# Side-chain swaps in a minibinder for a Cellulophaga dehydratase

A tryptophan sits where an exposed strand meets a nonpolar helical face on our target, a putative pterin-4-alpha-carbinolamine dehydratase from Cellulophaga. A 70-residue minibinder covers the face and pairs with the strand. All structures and binding outcomes here are computed, and none has been tested by experiment.

Target: MEALSILEIERILEQLDGWEYIDGAIETSFQFENFKEAFTIMTRIAFECEAQGHHPDWSNVYNSLHIRLNTHDVEGVTEKDFRLARAIESIVDSE

Starting binder: GPYEEFKTKKGFEALFQKLKDMMSSDGSPADFAEFKEKLEADPDAMALFKANNFTAFMKDGQGVLTGRGQ

The two are predicted to dock like this:
């Protein structure tokens, strides 16, 4: 498993609105109406993380959810990160 | 595991609705403390929490949930 080059990452990010490449990871934030809605989304994402065997560093305060994805083994961004990011977007969009 | 039951059973939506209903409001400090107690008393919810390395705590007067990747 290999880290993607910056050029590859930027190309994929062109099709993934709201995500940025920062310090060896891709990151995004979501804002919800309240903690209840944020937690509901976190719960759906948590099941997807178990399905893919891949987990973000993430945090929630009230209605804000911040997500940071990389692959720790290679200290960079891989296809696993983008696969999970796309699933997260699908979950958020389905609400 | 819980994911397979999650993907293939109508019980998935019931579990998510139960977790959603553990909160009575928008997450004030008191509501977060009550939520945390209910969560910790529910084995299915705790299994999901542990599988994702979630931590729930108070910081600067607000409830915080964090998860840590491997």
């Amino acid at each position: 498993m290999e880290a993607l080059s910056i050029l590859e990452i930027e190309r994929i990010l062109e099709q993934l609105d709201g995500w940025e490449y920062i310090d060896g990871a891709i990151e995004t934030s979501f804002q919800f109406e309240n903690f209840k809605e944020a937690f509901t989304i976190m719960t759906r994402i948590a099941f997807e993380c178990e399905a893919q065997g891949h987990h973000p560093d993430w945090s929630n305060v009230y209605n804000s959810l911040h997500i940071r994805l990389n692959t720790h083994d290679v200290e960079g961004v891989t296809e696993k990160d983008f696969r999970l990011a796309r699933a997260i977007e699908s979950i958020v969009d389905s609400e | 595991g819980p994911y397979e039951e999650f993907k293939t059973k109508k019980g998935f939506e019931a579990l998510f609705q139960k977790l959603k209903d553990m909160m009575s409001s928008d997450g004030s400090p008191a509501d977060f403390a009550e939520f945390k107690e209910k969560l910790e008393a529910d084995p299915d919810a705790m299994a999901l929490f542990k599988a994702n390395n979630f931590t729930a705590f108070m910081k600067d007067g607000q409830g915080v949930l964090t998860g840590r990747g491997q």

That tryptophan is target Trp58, and the neighboring face displays Phe35, Phe39, Met42 and Phe47. Each mutant is made from and compared with the baseline, the best binder so far.

## Tyr3Val + Leu19Met

Problem: Binder Tyr3, in a loop, touches target Phe47, while Leu19, in helix 1, touches target Phe39 and Thr43. True or false: Tyr3Val + Leu19Met is predicted to outperform the baseline.

Solution: False, it is predicted to underperform, and it cannot be placed reliably on the target. Losing an aromatic partner for Phe47 may matter, but the swaps cannot be judged separately.

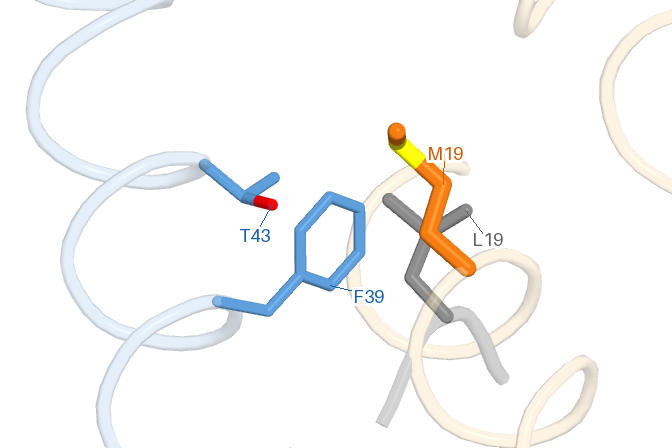
Leu19Met near target Phe39 and Thr43, with the old side chain gray, the new one orange and the target blue. The close-ups each come from a single predicted structure, whose polar contacts are dashed; the discussion ignores those that don't recur across predictions.

## Pro2Phe

Problem: Binder Pro2, in a loop, has no lasting target contact. Does Pro2Phe weaken predicted binding?

Solution: No, it stays about equal, and the baseline stands. Phe2 reaches target Phe47 and Glu50, but binder Phe6 loses Phe47, so one ring may simply replace another.

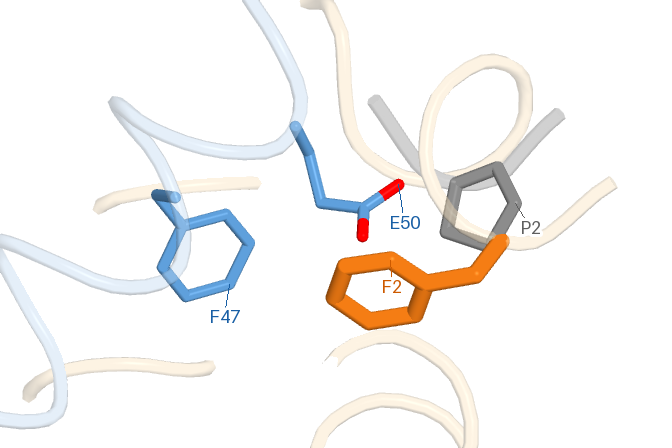
Pro2Phe near target Phe47 and Glu50, with the old binder overlaid on the new pose.

## Phe12Gln

Problem: Binder Phe12, in helix 1, grazes target Arg44. Predict which way Phe12Gln shifts affinity.

Solution: Upward; predicted affinity rises, and this mutant becomes the baseline. Gln12 rests against target Phe47. Glutamine may suit a partly exposed position, offering its carbons to the ring and its amide to water.

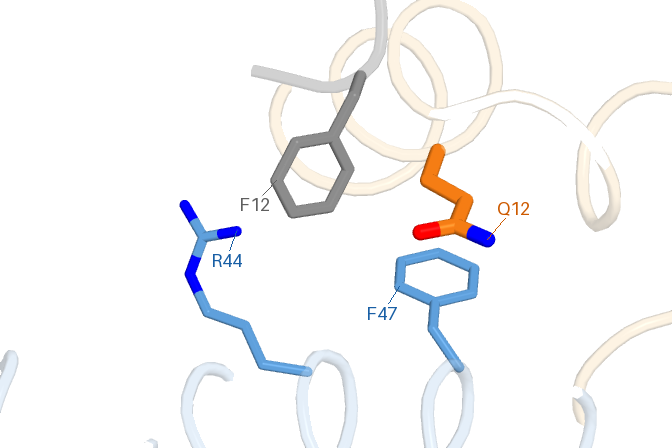
Phe12Gln near target Arg44 and Phe47.

## Gly69Leu

Problem: The backbone of binder Gly69, in a loop, hydrogen-bonds to target Pro56 and Asp57. True or false: Gly69Leu is expected to bind better than the baseline.

Solution: False, it is expected to bind far worse, and no dependable binding mode emerges. Glycine probably allows a close approach or backbone shape that leucine hinders.

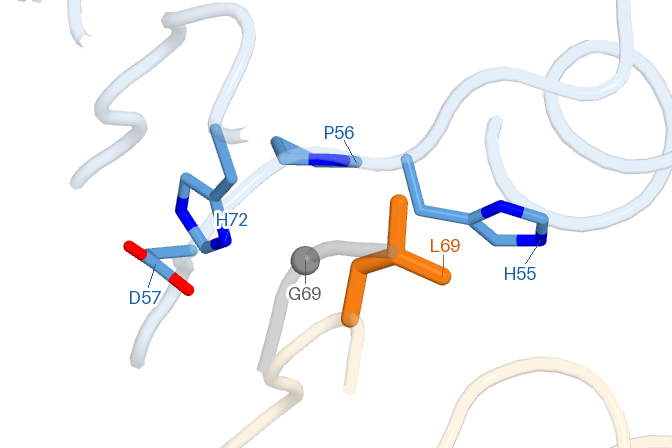
Gly69Leu near target His55, Pro56, Asp57 and His72.

## Gln70Thr

Problem: The binder's terminal Gln70 brushes target His55 and His72. Does Gln70Thr make the modeled binder less effective?

Solution: No, it is predicted to be about as effective, and Gln70 stays. Thr70 gains a backbone hydrogen bond with His55, perhaps worth little at a mobile chain end.

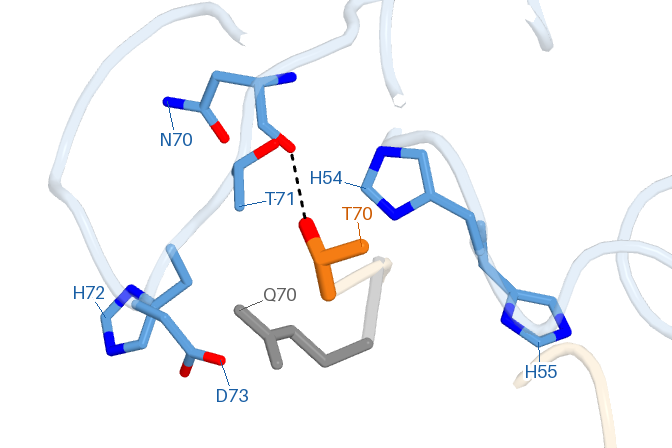
Gln70Thr near target His54, His55 and His72.

## Phe54Gln + Gln70Glu

Problem: Binder Phe54, in strand 1, lies against target Met42 and Trp58, while Gln70 skims target His55 and His72. Predict how Phe54Gln + Gln70Glu shifts affinity.

Solution: Downward; predicted affinity drops sharply, and the binder's placement becomes uncertain. A polar amide in a nonpolar patch is a plausible cause, though the new charge may contribute.

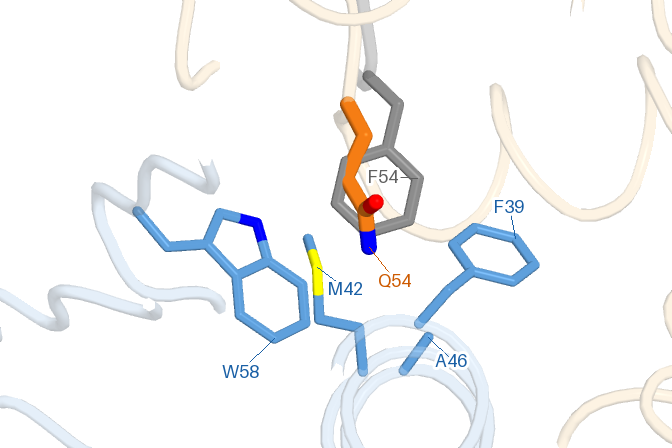
Phe54Gln near target Phe39, Met42, Ala46 and Trp58, with the mutant overlaid on the earlier pose.

## Leu65Ala

Problem: Binder Leu65, in strand 2, nestles among target Phe35, Phe39 and Met42 and pairs its backbone with target Asn60. True or false: Leu65Ala improves predicted binding.

Solution: False, predicted binding is far worse, with no convincing docked arrangement. Alanine is probably too short to fill this hydrophobic hollow and anchor the strand.

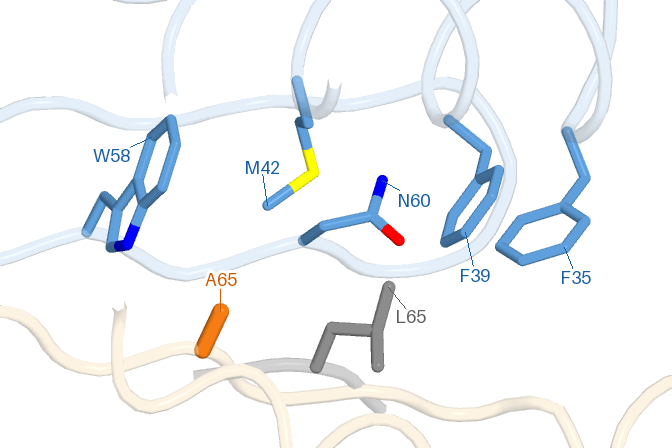
Leu65Ala near target Phe35, Phe39, Met42, Trp58 and Asn60.

## Leu65Ile

Problem: The baseline still has Leu65 against target Phe35, Phe39 and Met42. Does Leu65Ile render it less effective in the predictions?

Solution: No, it is predicted to be more effective, and the swap is kept. Ile65 retains target Phe35, Phe39 and the Asn60 bond, although its Met42 contact fades. Binder Asp26 also loses target Asn34 and Phe35, and binder Leu48 loses target Ala46. The contacts do not explain the gain, but isoleucine's preference for strands might.

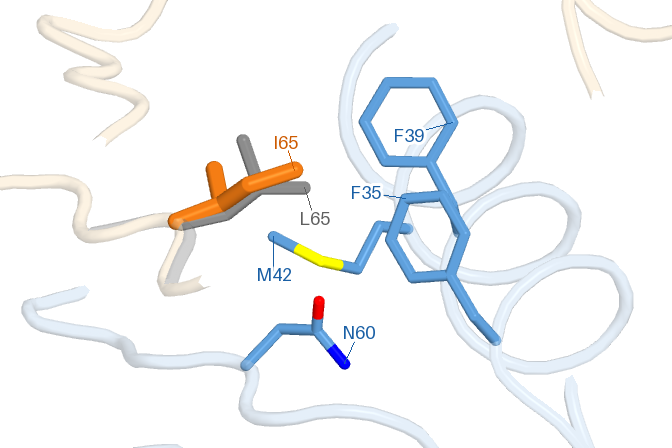
Leu65Ile near target Phe35, Phe39, Met42 and Asn60.

## Phe49Trp + Gly67Thr

Problem: Binder Phe49, in helix 3, meets target Phe39, and Gly67, in strand 2, pairs with the backbone of target Trp58. Predict how Phe49Trp + Gly67Thr moves affinity.

Solution: Downward; computed affinity falls steeply. Trp49 keeps Phe39, and Thr67 adds contacts with target Asp57 and Trp58. However, binder Gly69 loses its bond to target Pro56, and binder Leu19 loses Phe39. Either larger side chain could be displacing its neighbors.

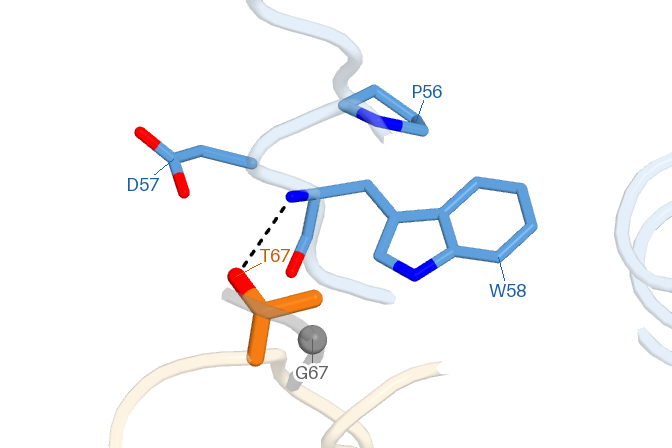
Gly67Thr near target Pro56, Asp57 and Trp58.

## Phe6Leu

Problem: Binder Phe6, in a loop, only grazes target Phe47 in this baseline. True or false: Phe6Leu is predicted to bind better.

Solution: False, the two are predicted to roughly tie, and Phe6 stays. Leu6 touches Phe47 just as lightly, suggesting that a ring is optional here.

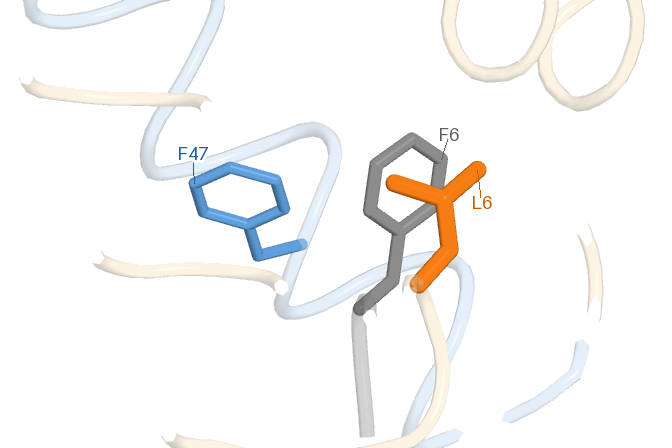
Phe6Leu near target Phe47.

## Thr66Val

Problem: Binder Thr66, in strand 2, sits against target Ser59. Does Thr66Val reduce expected binding?

Solution: No, it is about unchanged, and Thr66 remains. The similarly shaped valine keeps the Ser59 contact, so the hydroxyl seems to add little.

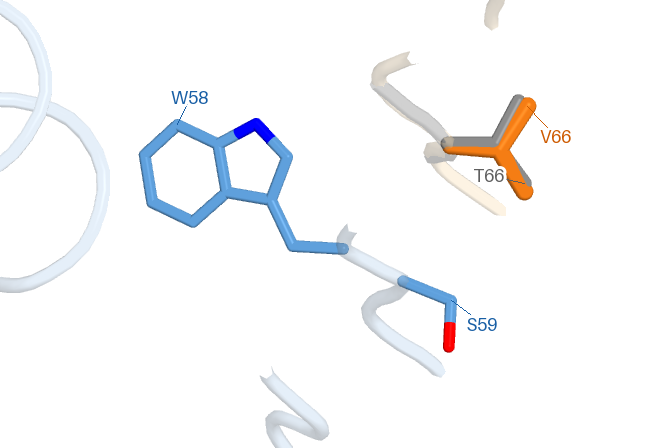
Thr66Val near target Trp58 and Ser59.

## Val64Gln

Problem: Binder Val64, in strand 2, contacts target Val61. Predict the direction in which Val64Gln shifts affinity.

Solution: Neither direction; predicted affinity holds about level, and Val64 stays. Gln64 also contacts Val61, probably with its amide left in water.

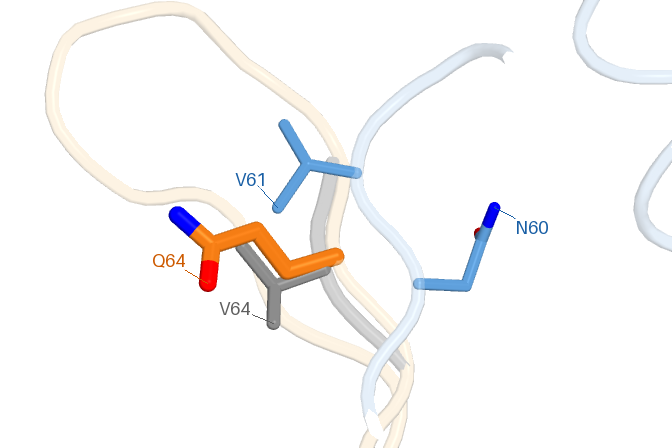
Val64Gln near target Asn60 and Val61.

## Phe32Tyr

Problem: Binder Phe32, in helix 2, leans on target Phe35. True or false: Phe32Tyr is expected to beat the baseline.

Solution: False, it is expected to bind worse. Tyr32 meets the same ring, so contacts alone give no explanation. Partly burying the added hydroxyl may be costly.

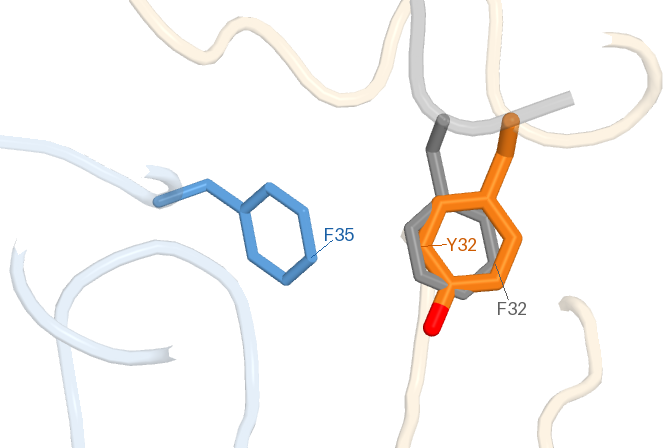
Phe32Tyr near target Phe35.

## Phe54Met + Gly63Leu

Problem: Binder Phe54 now touches target Met42, Ala46 and Trp58, while Gly63, in strand 2, skims target Asn60, Val61 and Tyr62. Does Phe54Met + Gly63Leu impair predicted binding?

Solution: No, predicted binding improves, and both swaps enter the baseline. Met54 keeps Met42 and Trp58, and Leu63 reaches target Phe35. Binder Gly27, Pro29 and Phe32 gain contacts with target Lys36, Phe35 and Tyr62, respectively. Fuller burial of target Phe35 may help, though neither swap is tested alone.

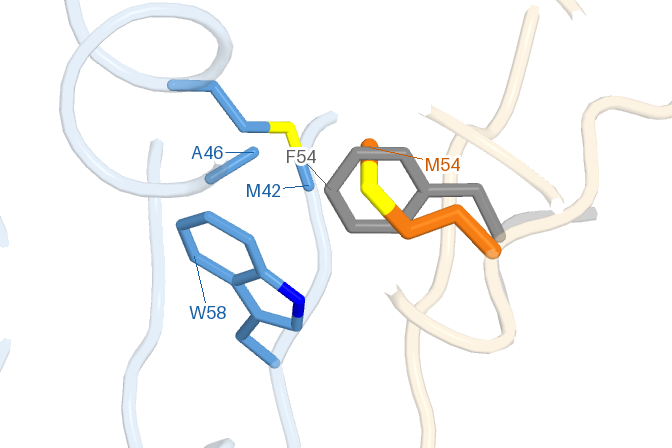
Phe54Met near target Met42, Ala46 and Trp58.

## Gly67Met + Gly69Ile

Problem: Binder Gly67 hydrogen-bonds to target Trp58, and Gly69 to target Pro56 and Asp57. Predict where Gly67Met + Gly69Ile takes affinity.

Solution: Downward; modeled affinity drops. Met67 spreads over target Ala46, His55, Pro56 and Trp58, and Ile69 touches Pro56 and Asp57 but lacks the backbone bond to Pro56. Binder Met54 and Leu63 lose target Met42 and Phe35, respectively. The added bulk seems to buy local contacts at the expense of the wider fit.

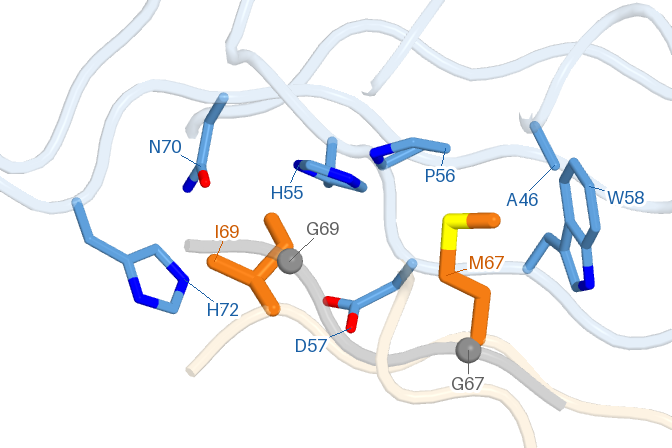
Gly67Met + Gly69Ile near target Ala46, His55, Pro56, Asp57 and Trp58.

## Phe16Thr + Gly27Met

Problem: Binder Phe16, in helix 1, covers target Thr43, Arg44 and Phe47, while Gly27, in a loop, makes backbone hydrogen bonds with target Phe35 and Lys36. True or false: Phe16Thr + Gly27Met is predicted to outperform the baseline.

Solution: True, it is predicted to bind better and becomes the baseline. Thr16 only brushes the target helix, and Met27 trades the backbone bonds for packing against target Phe35. Binder Pro29 loses that ring, and binder Glu13 loses its salt bridge to target Arg44. Methionine's packing may outweigh these losses, but the credit belongs to the pair.

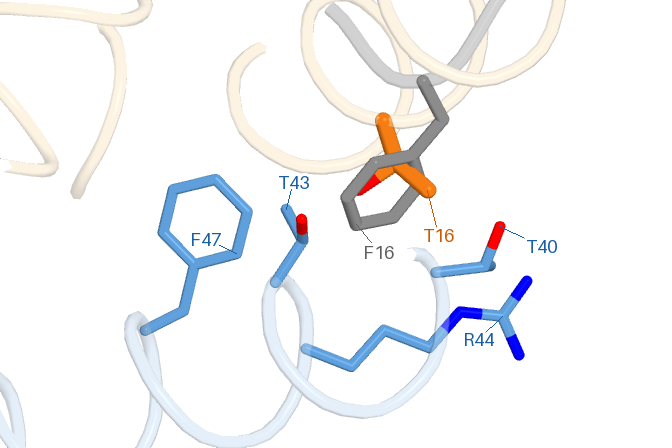
Phe16Thr near target Thr40, Thr43, Arg44 and Phe47.

## Leu19Trp

Problem: Binder Leu19 rests against target Phe39. Does Leu19Trp lower predicted affinity?

Solution: No, it is about the same, and Leu19 stays. Trp19 contacts target Thr43 and Phe47 instead, while binder Leu39 picks up target Phe39. Losses elsewhere, including binder Asn52's hydrogen bond to target Ala46, may cancel the gains.

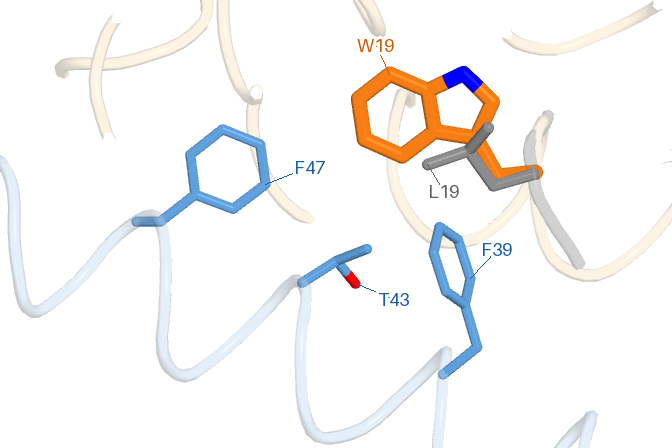
Leu19Trp near target Phe39, Thr43 and Phe47.

## Leu63Gln

Problem: Binder Leu63 lies against target Phe35. Predict which way Leu63Gln moves affinity.

Solution: Downward; expected affinity falls. Gln63 still touches that ring and adds a backbone bond with target Tyr62, but binder Met27 and Phe32 lose target Phe35 and Tyr62, respectively. The polar amide probably loosens this hydrophobic cluster.

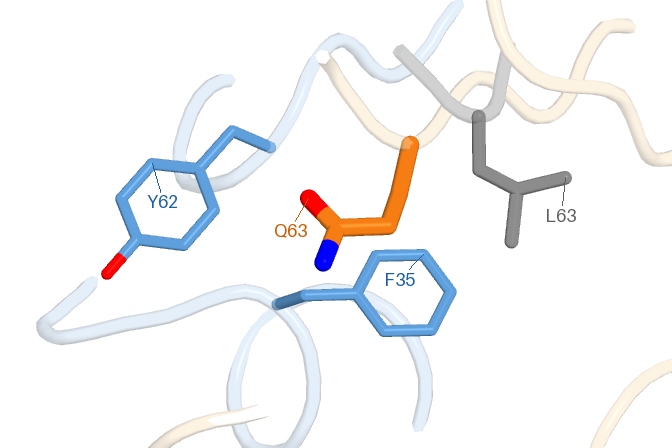
Leu63Gln near target Phe35 and Tyr62.

## What this target wants

The best design carries Phe12Gln + Phe16Thr + Gly27Met + Phe54Met + Gly63Leu + Leu65Ile. It is predicted to bind far better than the start, with a confidently modeled interface.

Final binder: GPYEEFKTKKGQEALTQKLKDMMSSDMSPADFAEFKEKLEADPDAMALFKANNMTAFMKDGQLVITGRGQ

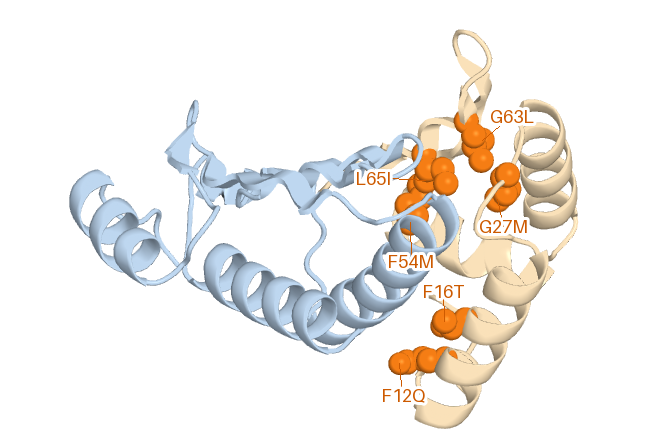
The final complex, with the target pale blue, the binder pale orange and side chains that differ from the start as orange spheres.

The predictions favor hydrophobic cover for target Phe35, Phe39, Met42 and Trp58. Binder position 65 is central, with isoleucine preferred to leucine and alanine far behind. Around it, the binder does better with leucine than glutamine at 63 and with phenylalanine than tyrosine at 32. Methionines at 27 and 54 also fit, though each arrives with a second swap. At target Phe47, binder Gln12 is favored alongside nonpolar Leu15 and Leu48.

Along the target's strand and adjoining loop, the predictions favor backbone hydrogen bonds from binder positions 65, 67 and 69, with glycine at the latter two. Binder positions 2, 6, 64, 66 and 70 tolerate the swaps tried, without clear gain. The changes to avoid appear to be shrinking the anchor at 65, putting polar groups in the hydrophobic cluster, and crowding positions 67 and 69, even when the extra bulk adds contacts.